# Mutating a nanobody against Immunity protein 35

The target was Immunity protein 35 from Neptunitalea chrysea, or possibly one domain of it: MNHTEAEIIAIVKKLMADLDIEYLEDIPFEIQVEKDIKKSYTKRIDMETAWGVGVSVPFHKKYEDGTIGITIDDATGEIEGYLFFSAGRPIPCYARLNEEGTYRLIPIGN

The starting binder was a 113-residue nanobody: DVQLQASGGGSVQAGGSLRLSCVASQNITDKNIMGWYRQVPGSQRERVALIYATKTKYAGSVEGRFTISRDNAKNSIYLQMNNLKPEDSAVYYCRAGLFNAYWGQGTQVTVSS

All structures and binding effects described here were computed, and none was measured. Numbering runs sequentially along each chain, without an antibody scheme, and residues are the binder's unless marked as the target's.

The site combined target strands, carrying E30, G52 to G54 and T67 to T71, with target loops carrying D26 to P28, F59 and D65. At the start, L98 and F99 in the binder's CDR3 lay against the strands, while CDR2 and framework residues met the loops.

## Design 1: G97L

The model suggested that G97L, in CDR3, severely hindered recognition of the target. G97 had only grazed target E30, yet with leucine no reliable binding arrangement emerged. Glycine may have been needed for its small size or its backbone flexibility. The starting sequence remained the working design.

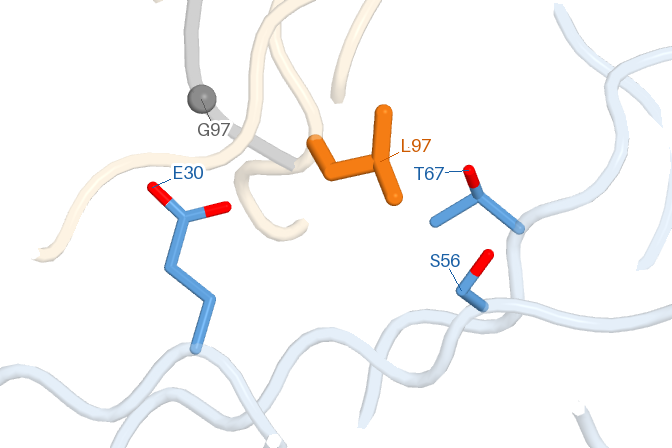
G97L near target E30, S56 and T67, with the old side chain gray, the new one orange and target residues blue. Dashes in these pictures mark polar contacts in a single prediction; only those that persist from model to model count as bonds in the text.

## Design 2: Y52R and L98Y

The prediction for Y52R with L98Y was, in short, far worse. Y52 in CDR2 had rested on target P28, while L98 had lain against target E30 and G54 and made a backbone hydrogen bond to E30. The double mutant could not be placed with confidence, and this design alone could not apportion the blame.

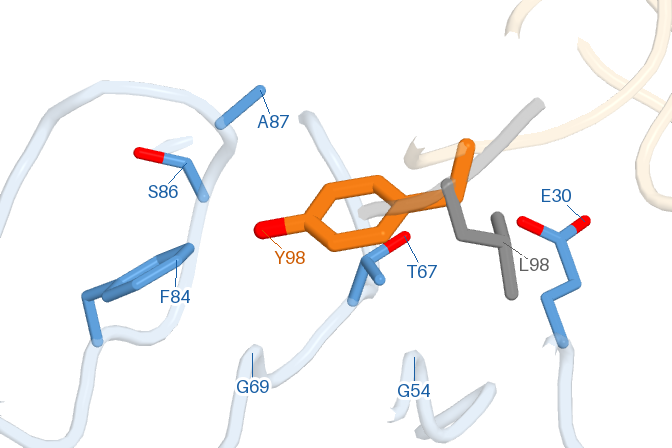
L98Y among target residues including E30, G54 and T67.

## Design 3: R95D

With R95D in CDR3, engagement was predicted to be greatly impaired. R95 had formed a salt bridge with target D65 and hydrogen bonds to that residue's backbone and to target T67. Aspartate left no convincing complex, plausibly because it was too short for those bonds and brought negative charge toward an acidic partner.

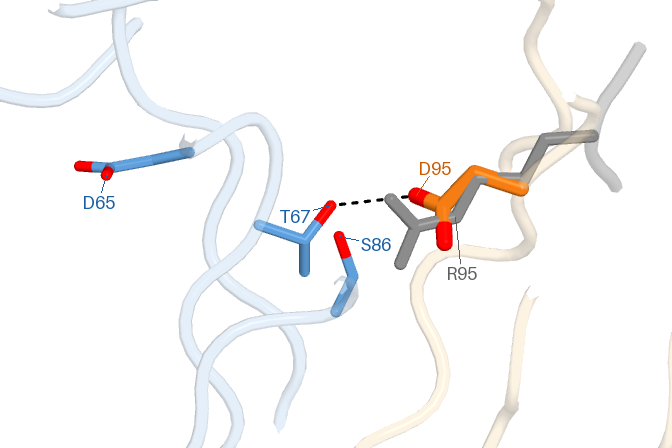
R95D with target D65, T67 and S86.

## Design 4: L98R

L98R was expected to weaken binding sharply. Leucine had fitted against target E30 and G54, whereas arginine gave no dependable structure. Despite the nearby glutamate, a long, charged side chain apparently suited this spot poorly.

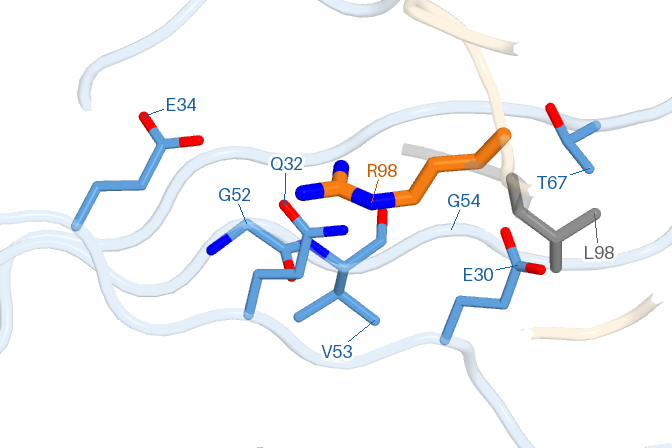
L98R beside target residues including E30, Q32, E34 and G54.

## Design 5: N32I

The N32I variant, altered in CDR1, performed better in the model than the working design. Asparagine had brushed target E30, and isoleucine made no consistent contact, so the benefit was probably indirect. Elsewhere, R47 gained a hydrogen bond to the backbone of target P58 and L98 reached target T67, while Q44 left target A87. N32I was carried forward.

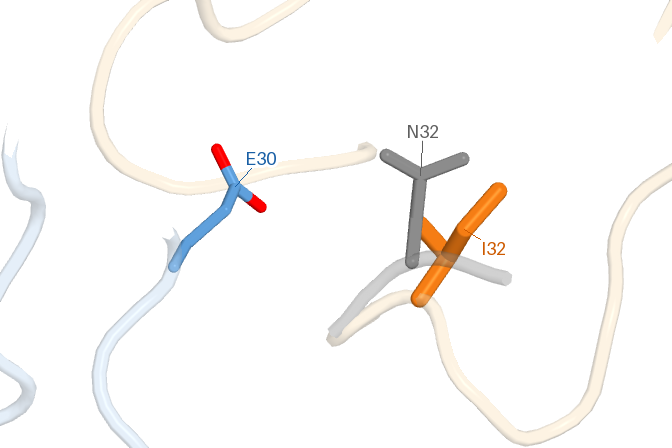
N32I with target E30.

## Design 6: G97N and L98Y

The model indicated that G97N with L98Y greatly hindered recognition. G97 had skimmed target E30, and L98 had nestled against target E30, G54, V55, S56 and T67. With both enlarged, the binder found no reliable placement, perhaps through crowding. Neither mutation was kept.

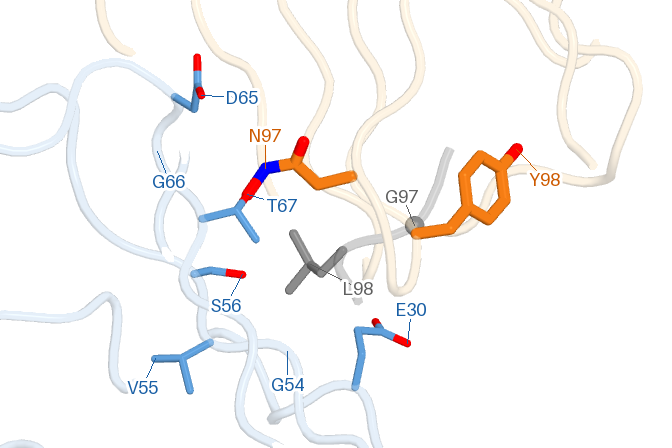
G97N and L98Y near target residues including E30, G54, S56 and T67.

## Design 7: K57Y

The computed verdict on K57Y, in CDR2, was much worse. Tyrosine kept lysine's contacts with target I27 and F59 and added target L24, but gave up the salt bridge to target D26. K55 also lost its hydrogen bond to the target D26 backbone and its contact with target I27. In this setting, the extra packing apparently did not repay those losses.

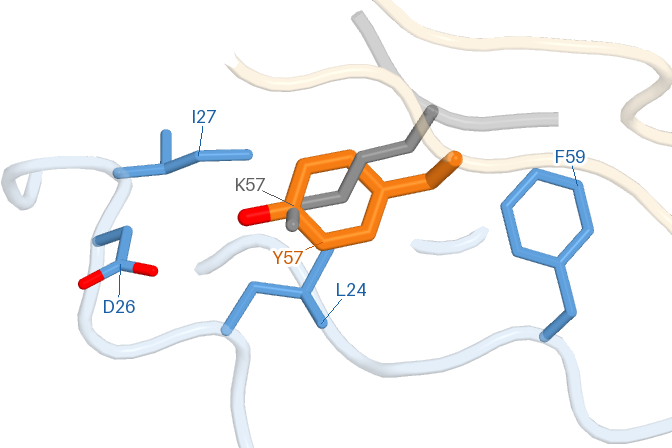
K57Y with target L24, D26, I27 and F59.

## Design 8: A53G

With A53G in CDR2, predicted engagement was roughly preserved. Neither alanine nor glycine held a steady contact with the target, and the loss of I33's contact with target I27 seemed to matter little. The working design kept alanine.

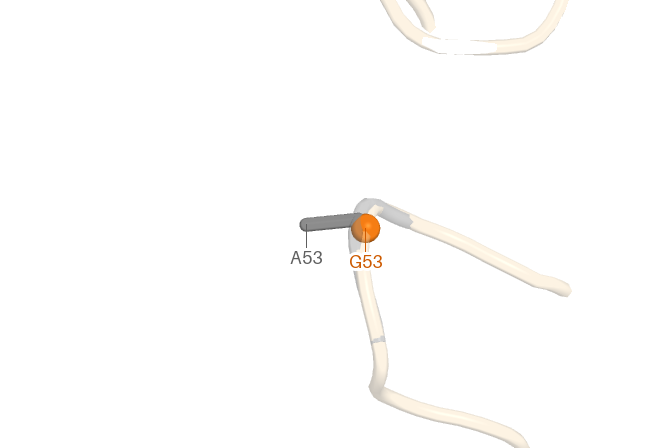
A53G, with no target residue near enough to draw.

## Design 9: K57Y and F99Y

Together, K57Y and F99Y were expected to improve binding. Y57 lay against target D26 and I27, without the salt bridge. Y99 kept the backbone hydrogen bond to target E30 and the packing against target G52, V53 and G69, adding contact with target I70 and a hydrogen bond to target T71.

Other contacts rearranged. I33 moved from target I27 to E30, gaining a backbone hydrogen bond, and Y37 moved from target D65 to F59. Since K57Y alone had fared badly, its effect evidently depended on context. Both mutations joined the working design.

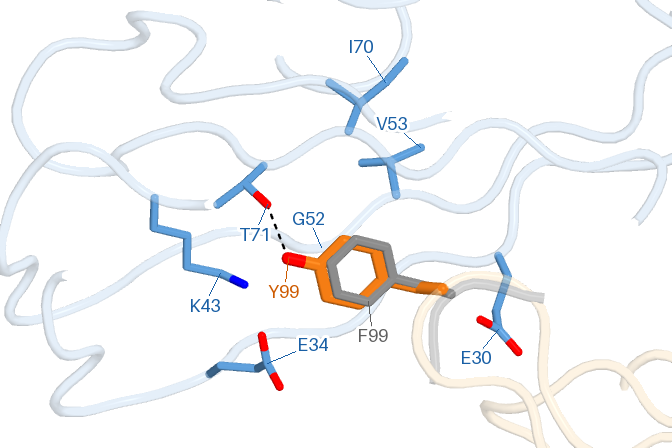
F99Y among target residues including E30, V53, I70 and T71.

## Design 10: L98F and N100G

The variant with L98F and N100G performed far worse in the model than the working design. L98 had sat against target E30 and G54, and N100 had hydrogen-bonded to target E34. No trustworthy complex remained. The bulkier ring, the missing amide or a looser loop could each have contributed.

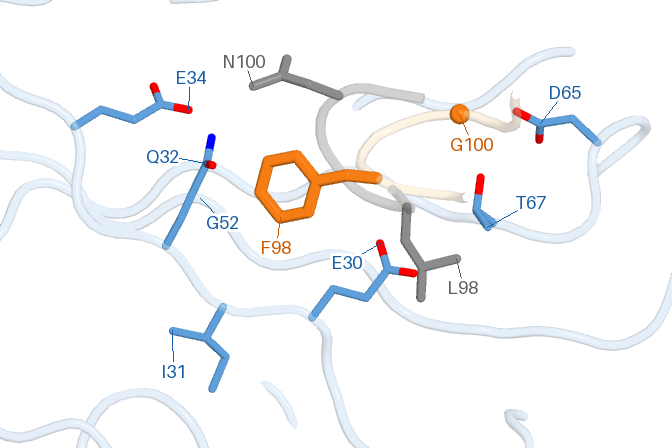
L98F and N100G near target residues including E30, Q32 and E34.

## Design 11: Y99M

The model suggested that Y99M strongly hindered recognition. Methionine kept the backbone bond to target E30 and touched target V53, G54 and G69, but lost target G52, I70 and T71. The binder shifted, returning I33 and Y37 to their earlier partners. A flexible, nonpolar chain seemed a poor substitute for the ring.

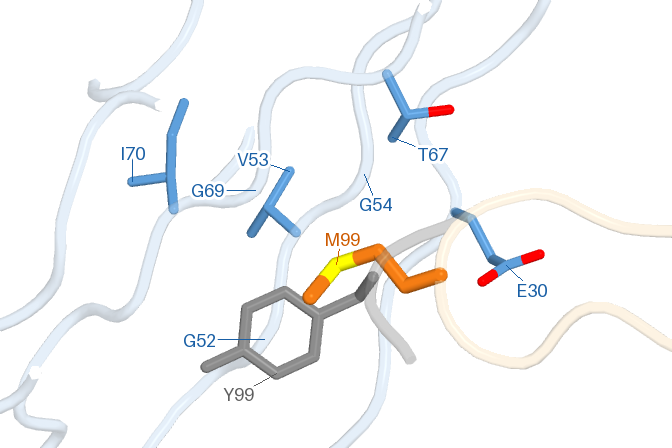
Y99M beside target residues including E30, V53, G54 and G69.

## Design 12: K31R and Y99F

In a word, the prediction for K31R with Y99F was neutral. Either side chain at CDR1 position 31 only skirted target E30, I31 and Q32. Phenylalanine kept tyrosine's packing but lost the hydrogen bond to target T71. Unless R31 compensated, that bond was worth little, so it could not safely be credited with the gain in design 9. The working design was unchanged.

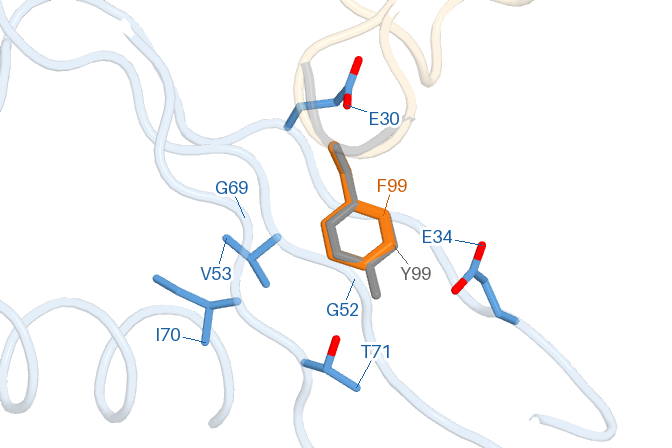
Y99F among target residues including V53, G69, I70 and T71.

## Design 13: Y99L

With Y99L, engagement was predicted to be badly impaired. Leucine retained the backbone bond to target E30 and met target Q32, G52, V53 and G54, but no longer reached target G69, I70 or T71. As with methionine, the binder shifted and I33 and Y37 reverted. The shorter, branched side chain probably covered too little of this surface.

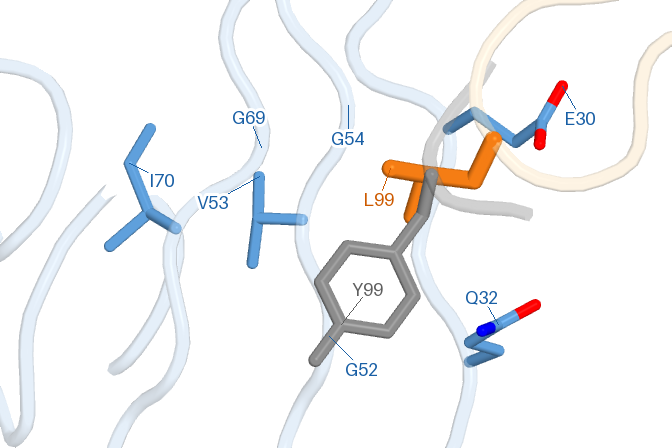
Y99L near target residues including Q32, G52, V53 and G54.

## Design 14: R95S

R95S was expected to weaken binding greatly. Arginine had hydrogen-bonded to target T67 and the backbone of target D65, and the serine variant had no credible bound position. Because serine is uncharged, the earlier result with aspartate probably reflected the loss of arginine itself, beyond any repulsion.

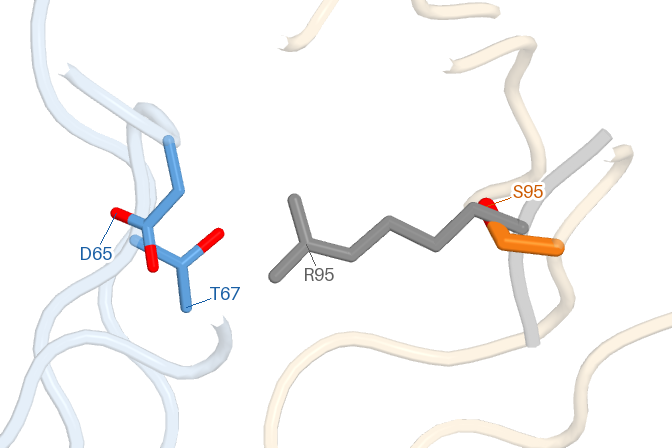
R95S with target D65 and T67.

## Design 15: L98Y

On its own, L98Y performed far worse in the model than the working design. Leucine's fit against target E30 and G54 gave way to an uncertain placement, suggesting too little room for a ring. This mutation may therefore have been enough to account for designs 2 and 6.

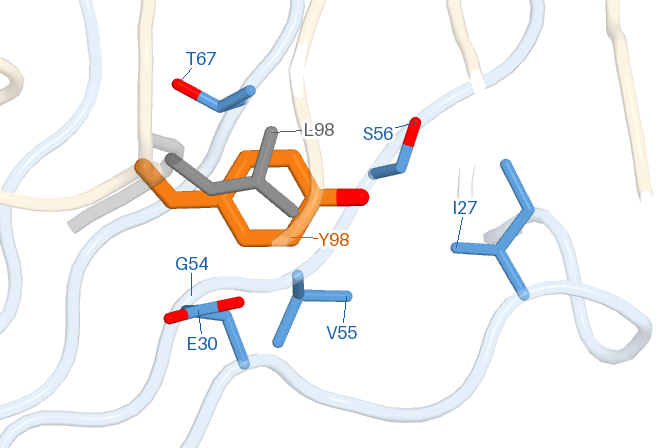
L98Y beside target residues including E30, G54, S56 and T67.

## Design 16: Y99R

The model suggested that Y99R left recognition about the same. Arginine kept the backbone bond to target E30 and the packing against target G52, V53 and G69. It lost target I70 and T71 but formed a salt bridge with target E34, close to the like charge of target K43. A ring thus seemed dispensable when a long side chain offered other interactions. Tyrosine was retained.

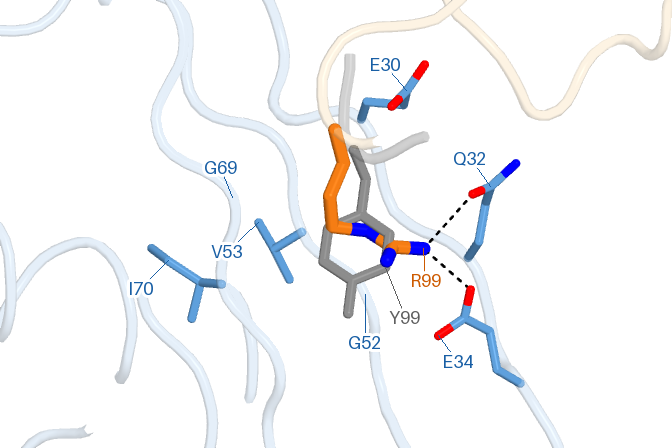
Y99R among target residues including E30, E34, G52 and G69.

## Design 17: L98I

The prediction for L98I came out far worse. Isoleucine preserved leucine's backbone bond to target E30 and its contacts with target E30 and G54, and also touched target T67. However, R95 lost its hydrogen bonds to target D65 and T67. Branching nearer the backbone may have disturbed this neighboring anchor.

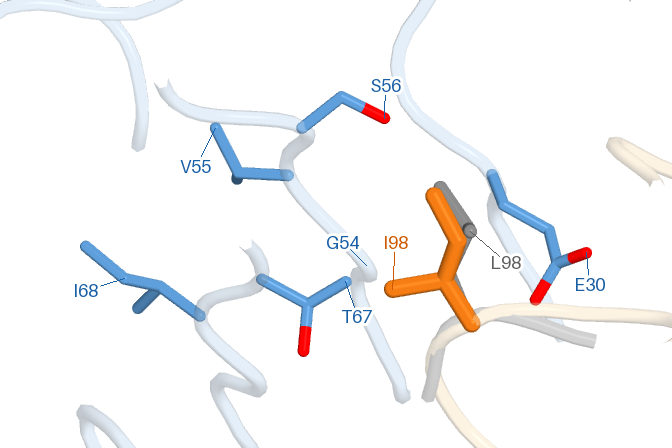
L98I near target residues including E30, G54 and T67.

## Design 18: Y52R

With Y52R alone, engagement was predicted to be enhanced. Tyrosine had touched target P28 and E30, whereas arginine touched only P28. I32 gained contact with target E30, and Q44 lost contact with target F59. Removing the ring may have made room for I32, and positive charge may have suited this acidic region, although no salt bridge appeared. Y52R was kept.

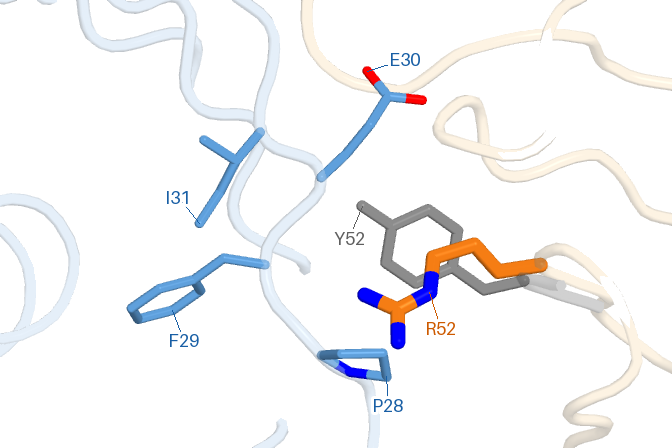
Y52R with target P28, F29, E30 and I31.

## The final design: N32I, Y52R, K57Y and F99Y

Design 18 was the best overall, with a confidently modelled interface and far better predicted binding than the start: DVQLQASGGGSVQAGGSLRLSCVASQNITDKIIMGWYRQVPGSQRERVALIRATKTYYAGSVEGRFTISRDNAKNSIYLQMNNLKPEDSAVYYCRAGLYNAYWGQGTQVTVSS

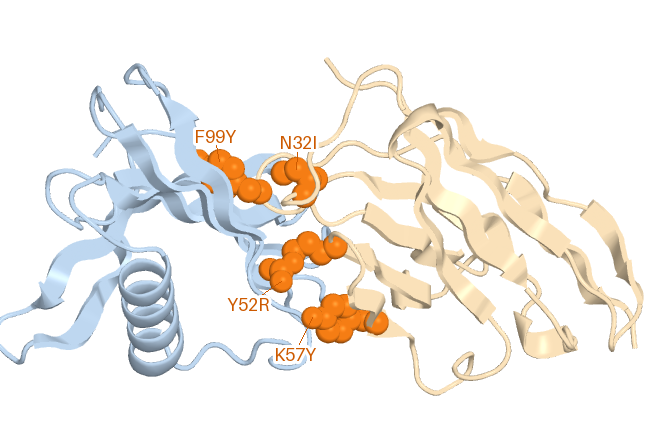
The final complex, with the target pale blue, the binder pale orange and the mutated side chains as orange spheres.

## What the target wanted from a binder

The predictions favored an interface anchored by CDR3: arginine at 95 to bond with target D65 and T67, glycine at 97, and leucine at 98 against target E30 and G54. Position 99 did best with tyrosine, phenylalanine or arginine, each of which spanned target G52, V53 and G69. Backbone hydrogen bonds from positions 33, 98 and 99 converged on target E30.

Around this core, the predictions favored isoleucine at 32 and arginine at 52, with tyrosine at 57 entering successfully only alongside F99Y. Framework residues Y37, R45 and R47 covered target F59, although they were never varied. The predictions argued against short side chains at 95, bulk at 97, rings, arginine or even isoleucine at 98, and methionine or leucine at 99.